Substitutions in a nanobody against an Rrf2 family regulator

The target is an Rrf2 family transcriptional regulator from Thermotoga.

Target sequence: MFTMRSEYALRLMIVMAKEYGNYLSMTEILEKAKQSVPREFAEKILYTLKKAGLVKTRRGKSGGYMLSRPPKEIKVSEIVFLLDRKSKVFFDMPGCPDELDCVIRALWKRVENEIEKILSGVTLEDLVREQEEKMKQ

Starting nanobody, numbered sequentially rather than by an antibody scheme: QVQLVESGGGLVQAGGSLRLSCAASGSISGDQLMGWYRQAPGKQRELVAAIDDDGMIVYADSVKGRFTISRDNAKNTVYLQMNSLKPGDTAVYYCNLAFFIGGTIYQYWGQGTQVTVSS

Computed backbone of the complex, before any changes:
Amino acid sequence: MFTMRSEYALRLMIVMAKEYGNYLSMTEILEKAKQSVPREFAEKILYTLKKAGLVKTRRGKSGGYMLSRPPKEIKVSEIVFLLDRKSKVFFDMPGCPDELDCVIRALWKRVENEIEKILSGVTLEDLVREQEEKMKQ
Amino acid sequence: QVQLVESGGGLVQAGGSLRLSCAASGSISGDQLMGWYRQAPGKQRELVAAIDDDGMIVYADSVKGRFTISRDNAKNTVYLQMNSLKPGDTAVYYCNLAFFIGGTIYQYWGQGTQVTVSS
């Protein structure tokens, strides 16, 4: 399950992916995300995304936010693992106290690896395309 | 189903303090965002403060340095410590809880508690 940060971040990034090529103001992004994201929370998320090089900004009246790269080049895993660093808790834990813990830890590590594989196989362009296809139904 | 029970509102003189609490009950799966919104007469509801499960906190600019949000995970309760209250803080304060299930956001709201700051 994704954190609130990654869920909100994906919403914001999909909005920017659909408008790639144009800078969007915070107000425009929140309107297109149907204002389900609190502004102050979005500000912290966008700052984190900017610091990570996933989003770029331009100052001034016509400034705003835009993806740093085309949507087809941005994997969902890049967004999720940036914001959900604690989701790798099983990978980063120190050694095992006993043999049973080692077996169970290895199982959860496999689950975490499969999640990473799935998320690395999906781009923002894929999500935009899937959303547009669902809107036709 | 989630229920939110708020307490701590009331009448206070400017410069005073109040502490709001909001206890969440019910089955909540996964990560959540809890916080406080307020609505003054004739104005839109606005965020005051929010805290997520990982401890990231946001505040409205108008309350930074005066209000502190905190959370007791064992009690599933969020608190808003309001210091240096001003007449402009007068509003109904609502507790909010948000979480995602399968990419769909769900939100729950408390009944609201009145905070009145007299000069």

Every structure and binding outcome here is a computed prediction, and nothing has been measured.

Judged against the starting design, the first parent, the Leu33→Pro + Phe99→Leu + Ile105→Val variant has a far looser predicted hold on the target. In the parent, Leu33 in CDR1 rests against target Met4 and Phe41, while in CDR3 Phe99 grazes target Met4 and Ile105 lies against target Tyr8. The variant has no reliable pose. Proline may distort the backbone and remove hydrophobic contact, but the three effects cannot be separated.

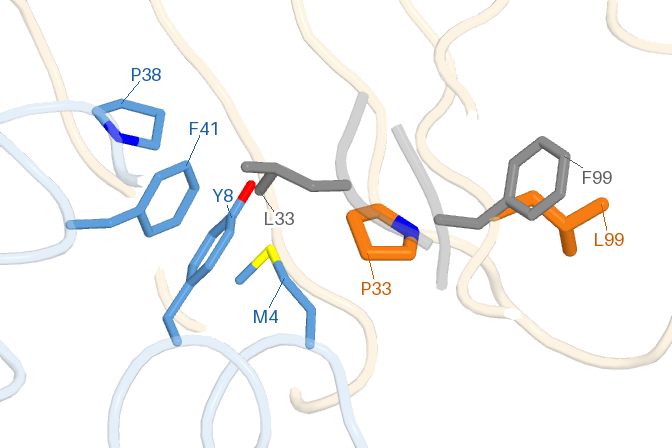
Leu33→Pro and Phe99→Leu with target Met4, Tyr8, Pro38 and Phe41; old side chains are gray, new ones orange and target residues blue. Dashes in these pictures mark polar contacts in a single prediction; the discussion ignores those that don't recur across predictions.

Val58→Leu is predicted to reduce affinity sharply. Val58 in CDR2 fits against Glu40, Phe41 and Lys44 on a target helix, and with leucine the model finds no dependable placement. Both side chains are hydrophobic, so the likely problem is shape: leucine reaches farther and branches at a different carbon.

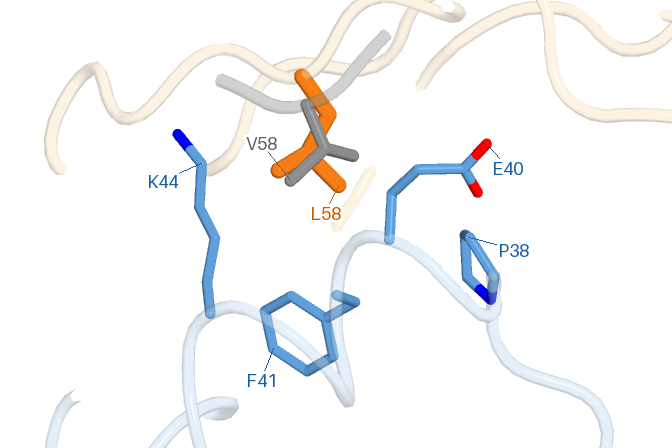
Val58→Leu with target Pro38, Glu40, Phe41 and Lys44.

Asp54→Ala pushes predicted binding downward. Asp54 in CDR2 forms a salt bridge with target Lys86, which alanine cannot make. Losing a polar side chain near that lysine may contribute, though the variant's pose is too uncertain to confirm it.

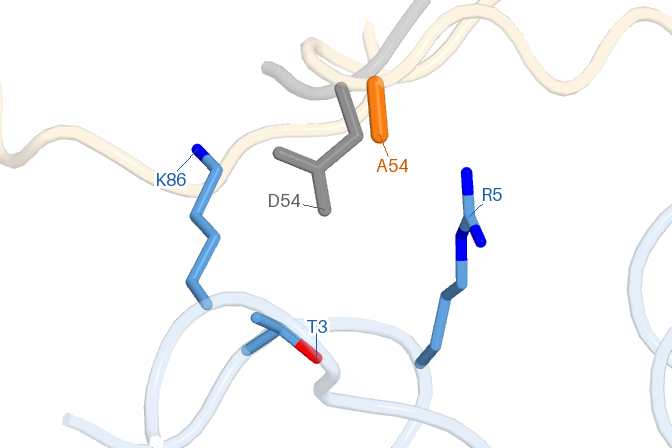
Asp54→Ala with target Thr3, Arg5 and Lys86.

With Leu33→Gly, the computed outcome is a decline in binding. Glycine removes the side chain that covers target Met4 and Phe41, and no convincing complex emerges. An unfilled hydrophobic patch is a plausible cause, perhaps along with a more flexible backbone.

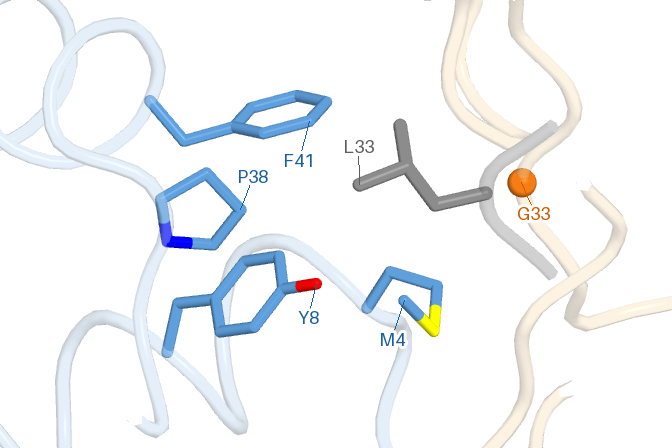
Leu33→Gly with target Met4, Tyr8, Pro38 and Phe41.

The binder bearing Phe99→His is expected to bind about as well as the parent. Histidine brushes target Met4 just as phenylalanine does, suggesting that one flat ring can stand in for the other. Neighboring Phe100 loses contact with target Arg11 at no evident cost. The starting design remains the parent.

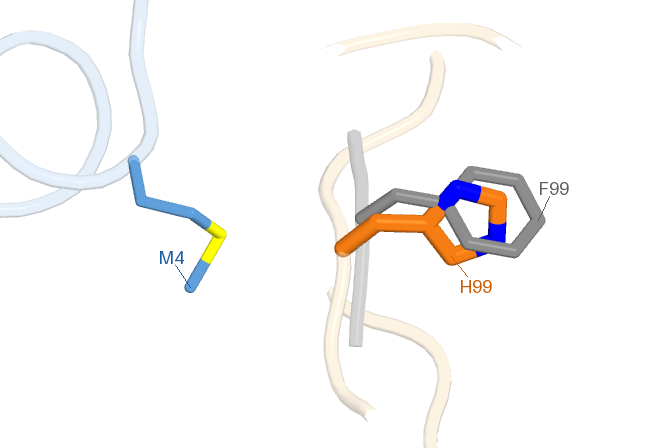
Phe99→His with target Met4.

Against that parent, the Ile105→Glu variant has a far firmer predicted hold. Isoleucine offers only nonpolar contact with target Tyr8. Glutamate keeps that contact and adds hydrogen bonds to target Tyr8 and Ser36, while binder Asp52 settles against target Phe41. The gain probably comes from pairing a carboxylate with hydroxyl-bearing residues that isoleucine leaves unanswered. This variant becomes the parent.

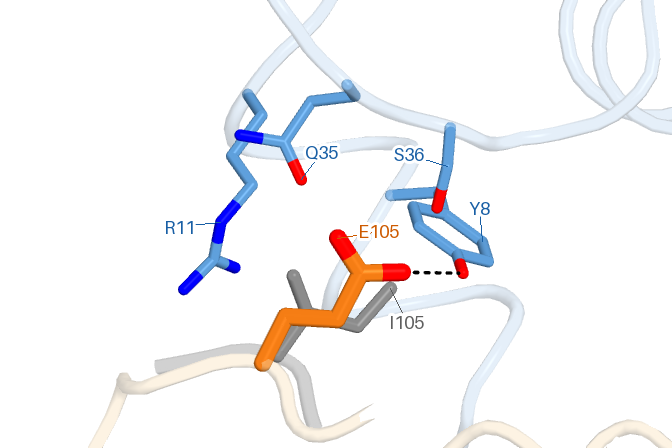
Ile105→Glu with target Tyr8, Arg11, Gln35 and Ser36.

Phe99→Asn is modelled as strongly affinity-reducing. The variant cannot be placed with confidence, and the parent's faint contact with target Met4 does not explain so large a loss. Since histidine is tolerated here, a ring may be needed to support the shape of CDR3 itself.

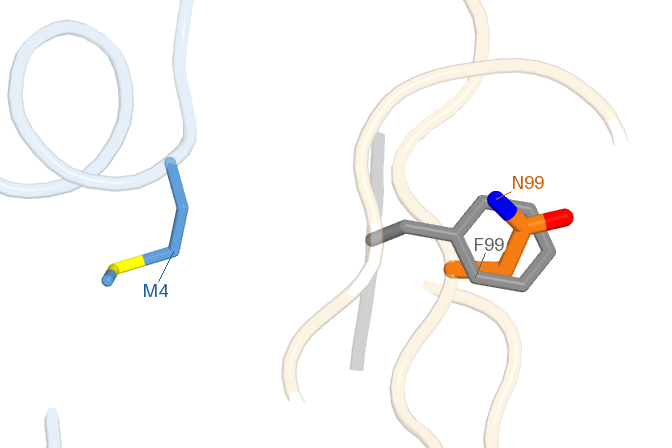
Phe99→Asn with target Met4.

Together, Asp31→Ser + Asp54→Glu + Ala98→Leu move predicted binding upward. In CDR1, Ser31 preserves aspartate's contacts with target Thr3 and Met4, including the hydrogen bond to the Met4 backbone. Glu54 gives up the salt bridge to target Lys86 and only skims that residue, Thr3 and Arg5, so the bridge is dispensable in this combination.

In CDR3, Ala98 scarcely reaches target Met4 and Tyr8, whereas Leu98 leans on target Ser36. Binder Glu105 also gains packing against that serine and a hydrogen bond to its backbone. A closer fit to this target loop may explain the gain, though no substitution can be credited alone. All three are carried forward.

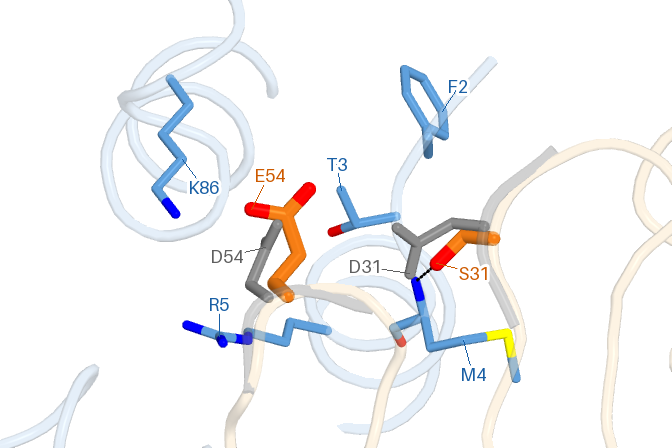
Asp31→Ser and Asp54→Glu with target Phe2, Thr3, Met4, Arg5 and Lys86.

The substitutions Gly30→Ala + Leu98→Pro + Phe100→Arg bring a steep decline in predicted binding. Gly30 in CDR1 only grazes target Met1, but Leu98 contacts target Ser36, and Phe100 nestles among Met4, Glu7, Tyr8 and Arg11 of a target helix. No trustworthy pose remains. Arginine would put a positive charge near target Arg11, and proline could bend CDR3; either might be responsible.

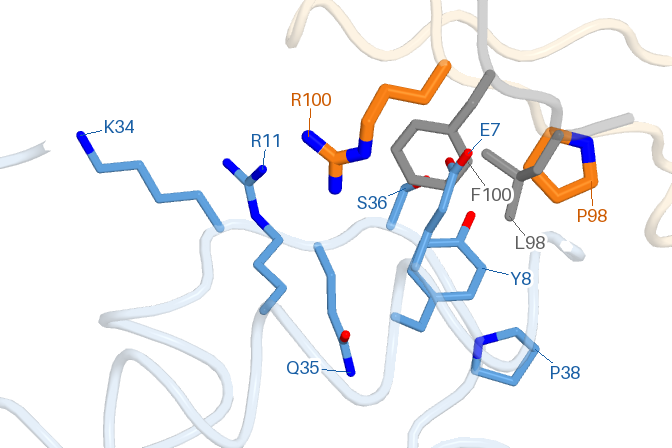
Phe100→Arg and Leu98→Pro with target Glu7, Tyr8, Arg11, Lys34, Gln35, Ser36 and Pro38.

The binder carrying Leu98→Ala + Gly103→Ser + Glu105→Leu is expected to bind much more weakly than the parent. Ala98 loses target Ser36 and just reaches target Met4. In CDR3, Ser103 keeps glycine's backbone hydrogen bond to target Arg11. Leu105 lies along target Gln35, Ser36 and Val37, with a backbone hydrogen bond to Gln35, but loses glutamate's bonds to target Tyr8 and Ser36. That polar loss is the leading suspect, although position 98 may contribute.

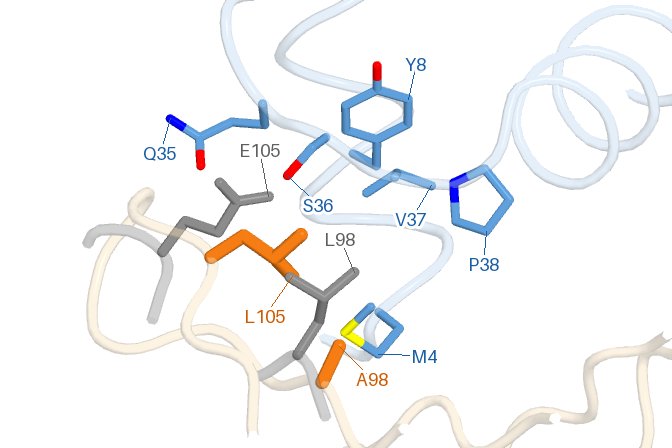
Glu105→Leu and Leu98→Ala with target Met4, Tyr8, Gln35, Ser36, Val37 and Pro38.

Compared with the parent, the Gln107→Glu variant has a looser predicted hold. Either residue at this CDR3 position hydrogen-bonds to target Ser36, and the differences lie elsewhere. Binder Leu98 gains target Val37, Phe100 trades target Arg11 for Gln35, and the Gly103 backbone bonds to target Glu7. Binder Glu105 loses both its hydrogen bond and its packing with target Tyr8. In this parent, the loop appears to shift at the expense of a useful contact.

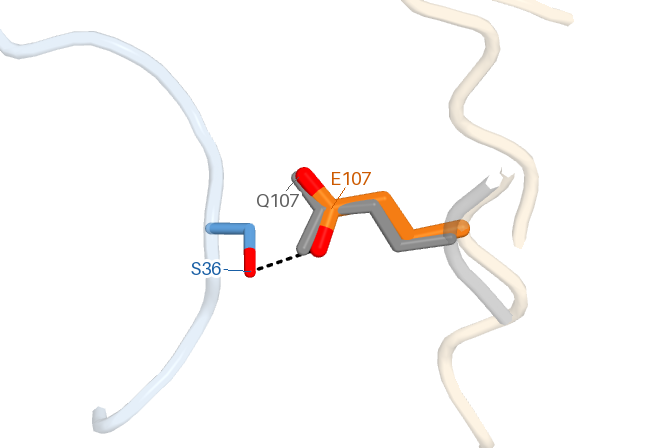
Gln107→Glu with target Ser36.

Ile57→Asp is predicted to be roughly affinity-neutral. This CDR2 residue hydrogen-bonds to target Lys44 through its backbone, which either amino acid can supply. The new carboxylate forms no salt bridge in this model, and the parent is retained.

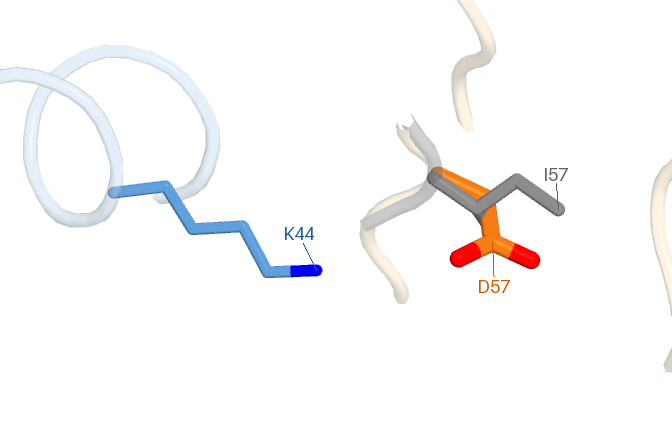
Ile57→Asp with target Lys44.

In combination, Asp53→Thr + Ile57→Asp + Gln107→Glu push predicted binding upward. Position 53 in CDR2 has no consistent target contact before or after, and Glu107 keeps the hydrogen bond to target Ser36. Asp57 now adds a salt bridge with target Lys44 to its backbone bond. Since Asp57 alone is neutral and Glu107 alone is unfavorable, context seems to matter. Removing the charge at 53 may help indirectly, but that substitution is not tested alone. This variant is the new parent.

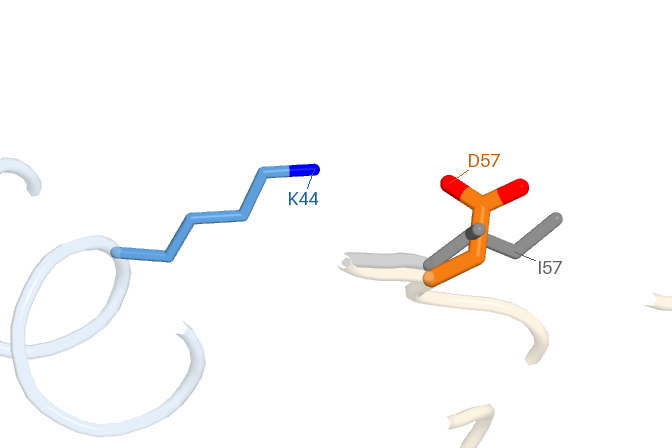
Ile57→Asp with target Lys44.

Introducing Ser31→Trp + Glu54→Asn + Glu105→Leu produces a large drop in computed binding. Trp31 spreads across target Phe2, Thr3 and Met4, hydrogen-bonding to the Phe2 backbone where serine bonds to that of Met4. Asn54 only brushes target Thr3, Arg5 and Lys86, whereas the parent's Glu54 rests on Thr3. Leu105 retains only target Gln35, losing the bonds to Tyr8 and Ser36. Tryptophan's broader contact and a new one between binder Leu98 and target Val37 apparently fail to compensate.

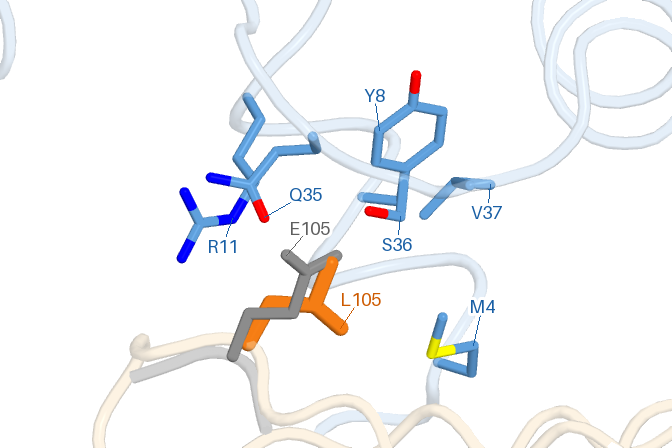
Glu105→Leu with target Met4, Tyr8, Arg11, Gln35, Ser36 and Val37.

The binder bearing Val58→Ser is predicted to bind far less well than the parent. Serine keeps target Glu40 but loses Phe41 and Lys44. Across the interface, binder Phe100 and Glu105 both lose target Tyr8, while Leu98 picks up target Met4. With leucine also unfavorable at 58, the inference is that valine's compact hydrophobic shape helps seat the whole binder.

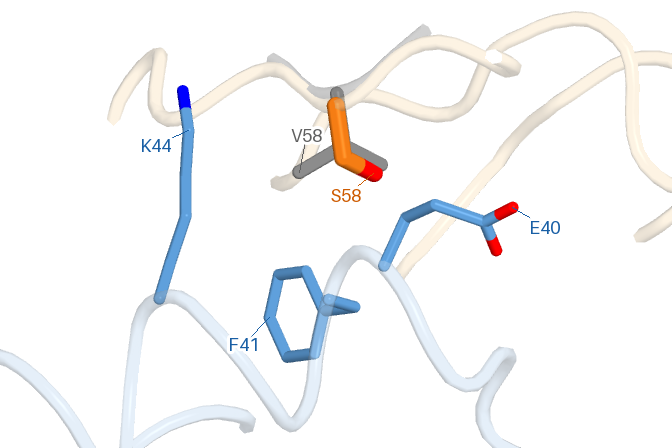
Val58→Ser with target Glu40, Phe41 and Lys44.

The Asp52→Phe + Asp57→Ser + Phe100→Tyr variant has a much looser predicted hold than the parent. Phenylalanine cannot reproduce the salt bridge from Asp52 in CDR2 to target Arg5, and serine cannot reproduce the one from Asp57 to target Lys44. Tyrosine adds a hydroxyl where Phe100 fits among target Met4, Glu7, Tyr8 and Arg11. Lost charge pairing is a reasonable explanation, but without a credible pose the individual effects are unknown.

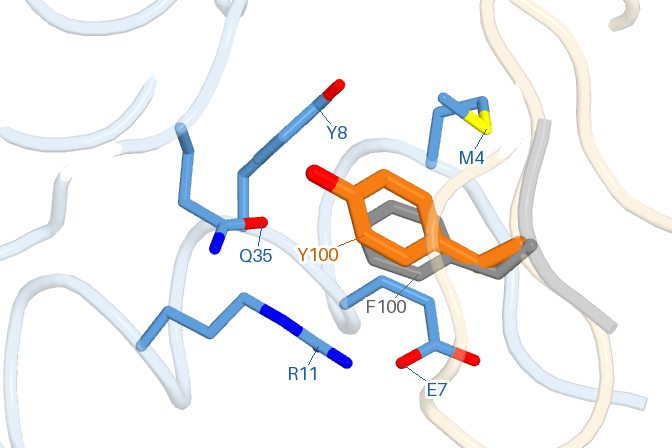
Phe100→Tyr, laid onto the parent's pose, with target Met4, Glu7, Tyr8, Arg11 and Gln35.

The set Met56→Glu + Gly103→Tyr + Glu105→Leu is modelled as strongly affinity-reducing. Met56 in CDR2 lies against target Arg5, Phe41 and Lys44; glutamate forms salt bridges with the two basic residues but loses Phe41. Tyr103 keeps the backbone bond to target Arg11 and also packs against it. Binder Ser31 and Leu98 gain contact with target Met4 and Val37, respectively. Leu105 again touches only target Gln35. New contacts seemingly cannot offset the losses at target Phe41, Tyr8 and Ser36, though Glu56 and Tyr103 cannot be judged separately.

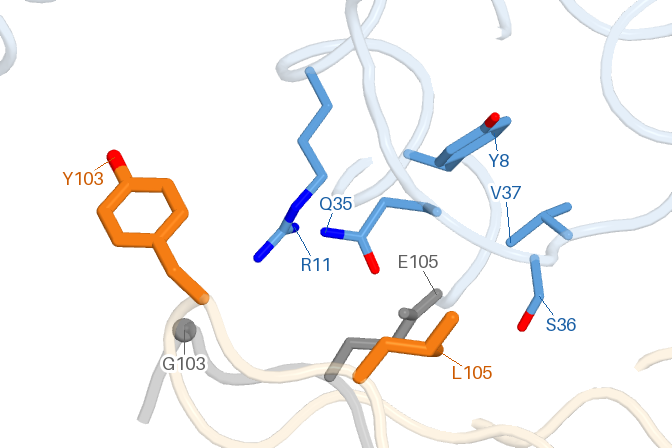
Glu105→Leu and Gly103→Tyr with target Tyr8, Arg11, Gln35, Ser36 and Val37.

Leu33→Asn sends predicted binding steeply downward. In this parent, leucine spans target Met4, Pro38 and Phe41, whereas asparagine keeps only Phe41. A polar amide is probably a poor match for this nonpolar patch, consistent with the loss seen for glycine.

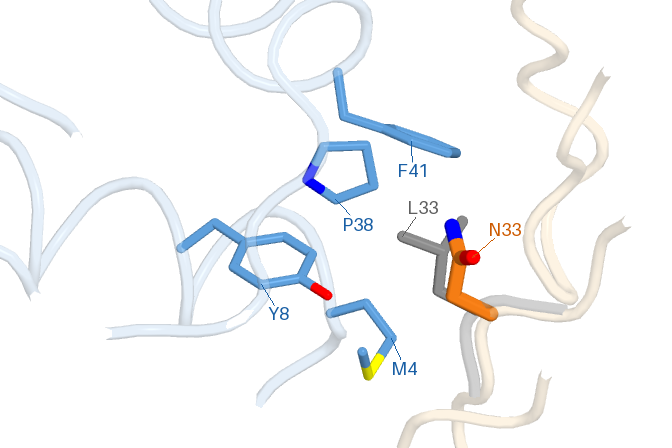
Leu33→Asn with target Met4, Pro38, Phe41 and Tyr8.

The best design overall carries Asp31→Ser + Asp53→Thr + Asp54→Glu + Ile57→Asp + Ala98→Leu + Ile105→Glu + Gln107→Glu. It is predicted to bind far better than the starting nanobody, with a confidently modelled interface.

Final sequence: QVQLVESGGGLVQAGGSLRLSCAASGSISGSQLMGWYRQAPGKQRELVAAIDTEGMDVYADSVKGRFTISRDNAKNTVYLQMNSLKPGDTAVYYCNLLFFIGGTEYEYWGQGTQVTVSS

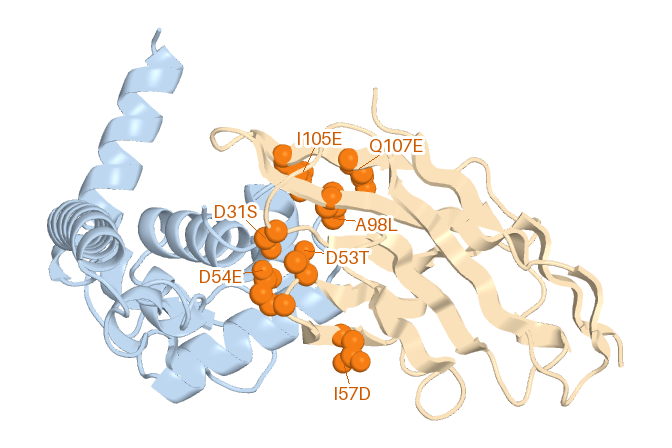
The whole final complex, with the target pale blue, the binder pale orange and side chains that differ from the start as orange spheres.

The predictions favor a binder that covers the target's hydrophobic patch with well-fitted side chains: leucine at 33 against target Met4, Pro38 and Phe41, and valine at 58 against target Glu40, Phe41 and Lys44. They also favor glutamate at 105, hydrogen-bonded to target Tyr8 and Ser36, the only substitution that gives a large gain alone. A ring at binder position 99 appears useful despite little target contact.

With less direct evidence, they favor keeping binder Met56 against target Phe41, Phe100 against the helix carrying target Tyr8, and Asp52 paired with target Arg5. Binder Ser31, Thr53, Glu54, Asp57, Leu98 and Glu107 help only as members of combinations, as far as these variants show. The models argue against glycine or asparagine at 33, leucine or serine at 58, alanine at 54 and asparagine at 99. Every variant with leucine at 105 or a new proline also fares much worse, though always alongside other substitutions. Extra contacts are not expected to pay when they come at the cost of the fit to target Phe41 or the hydrogen bond to target Tyr8.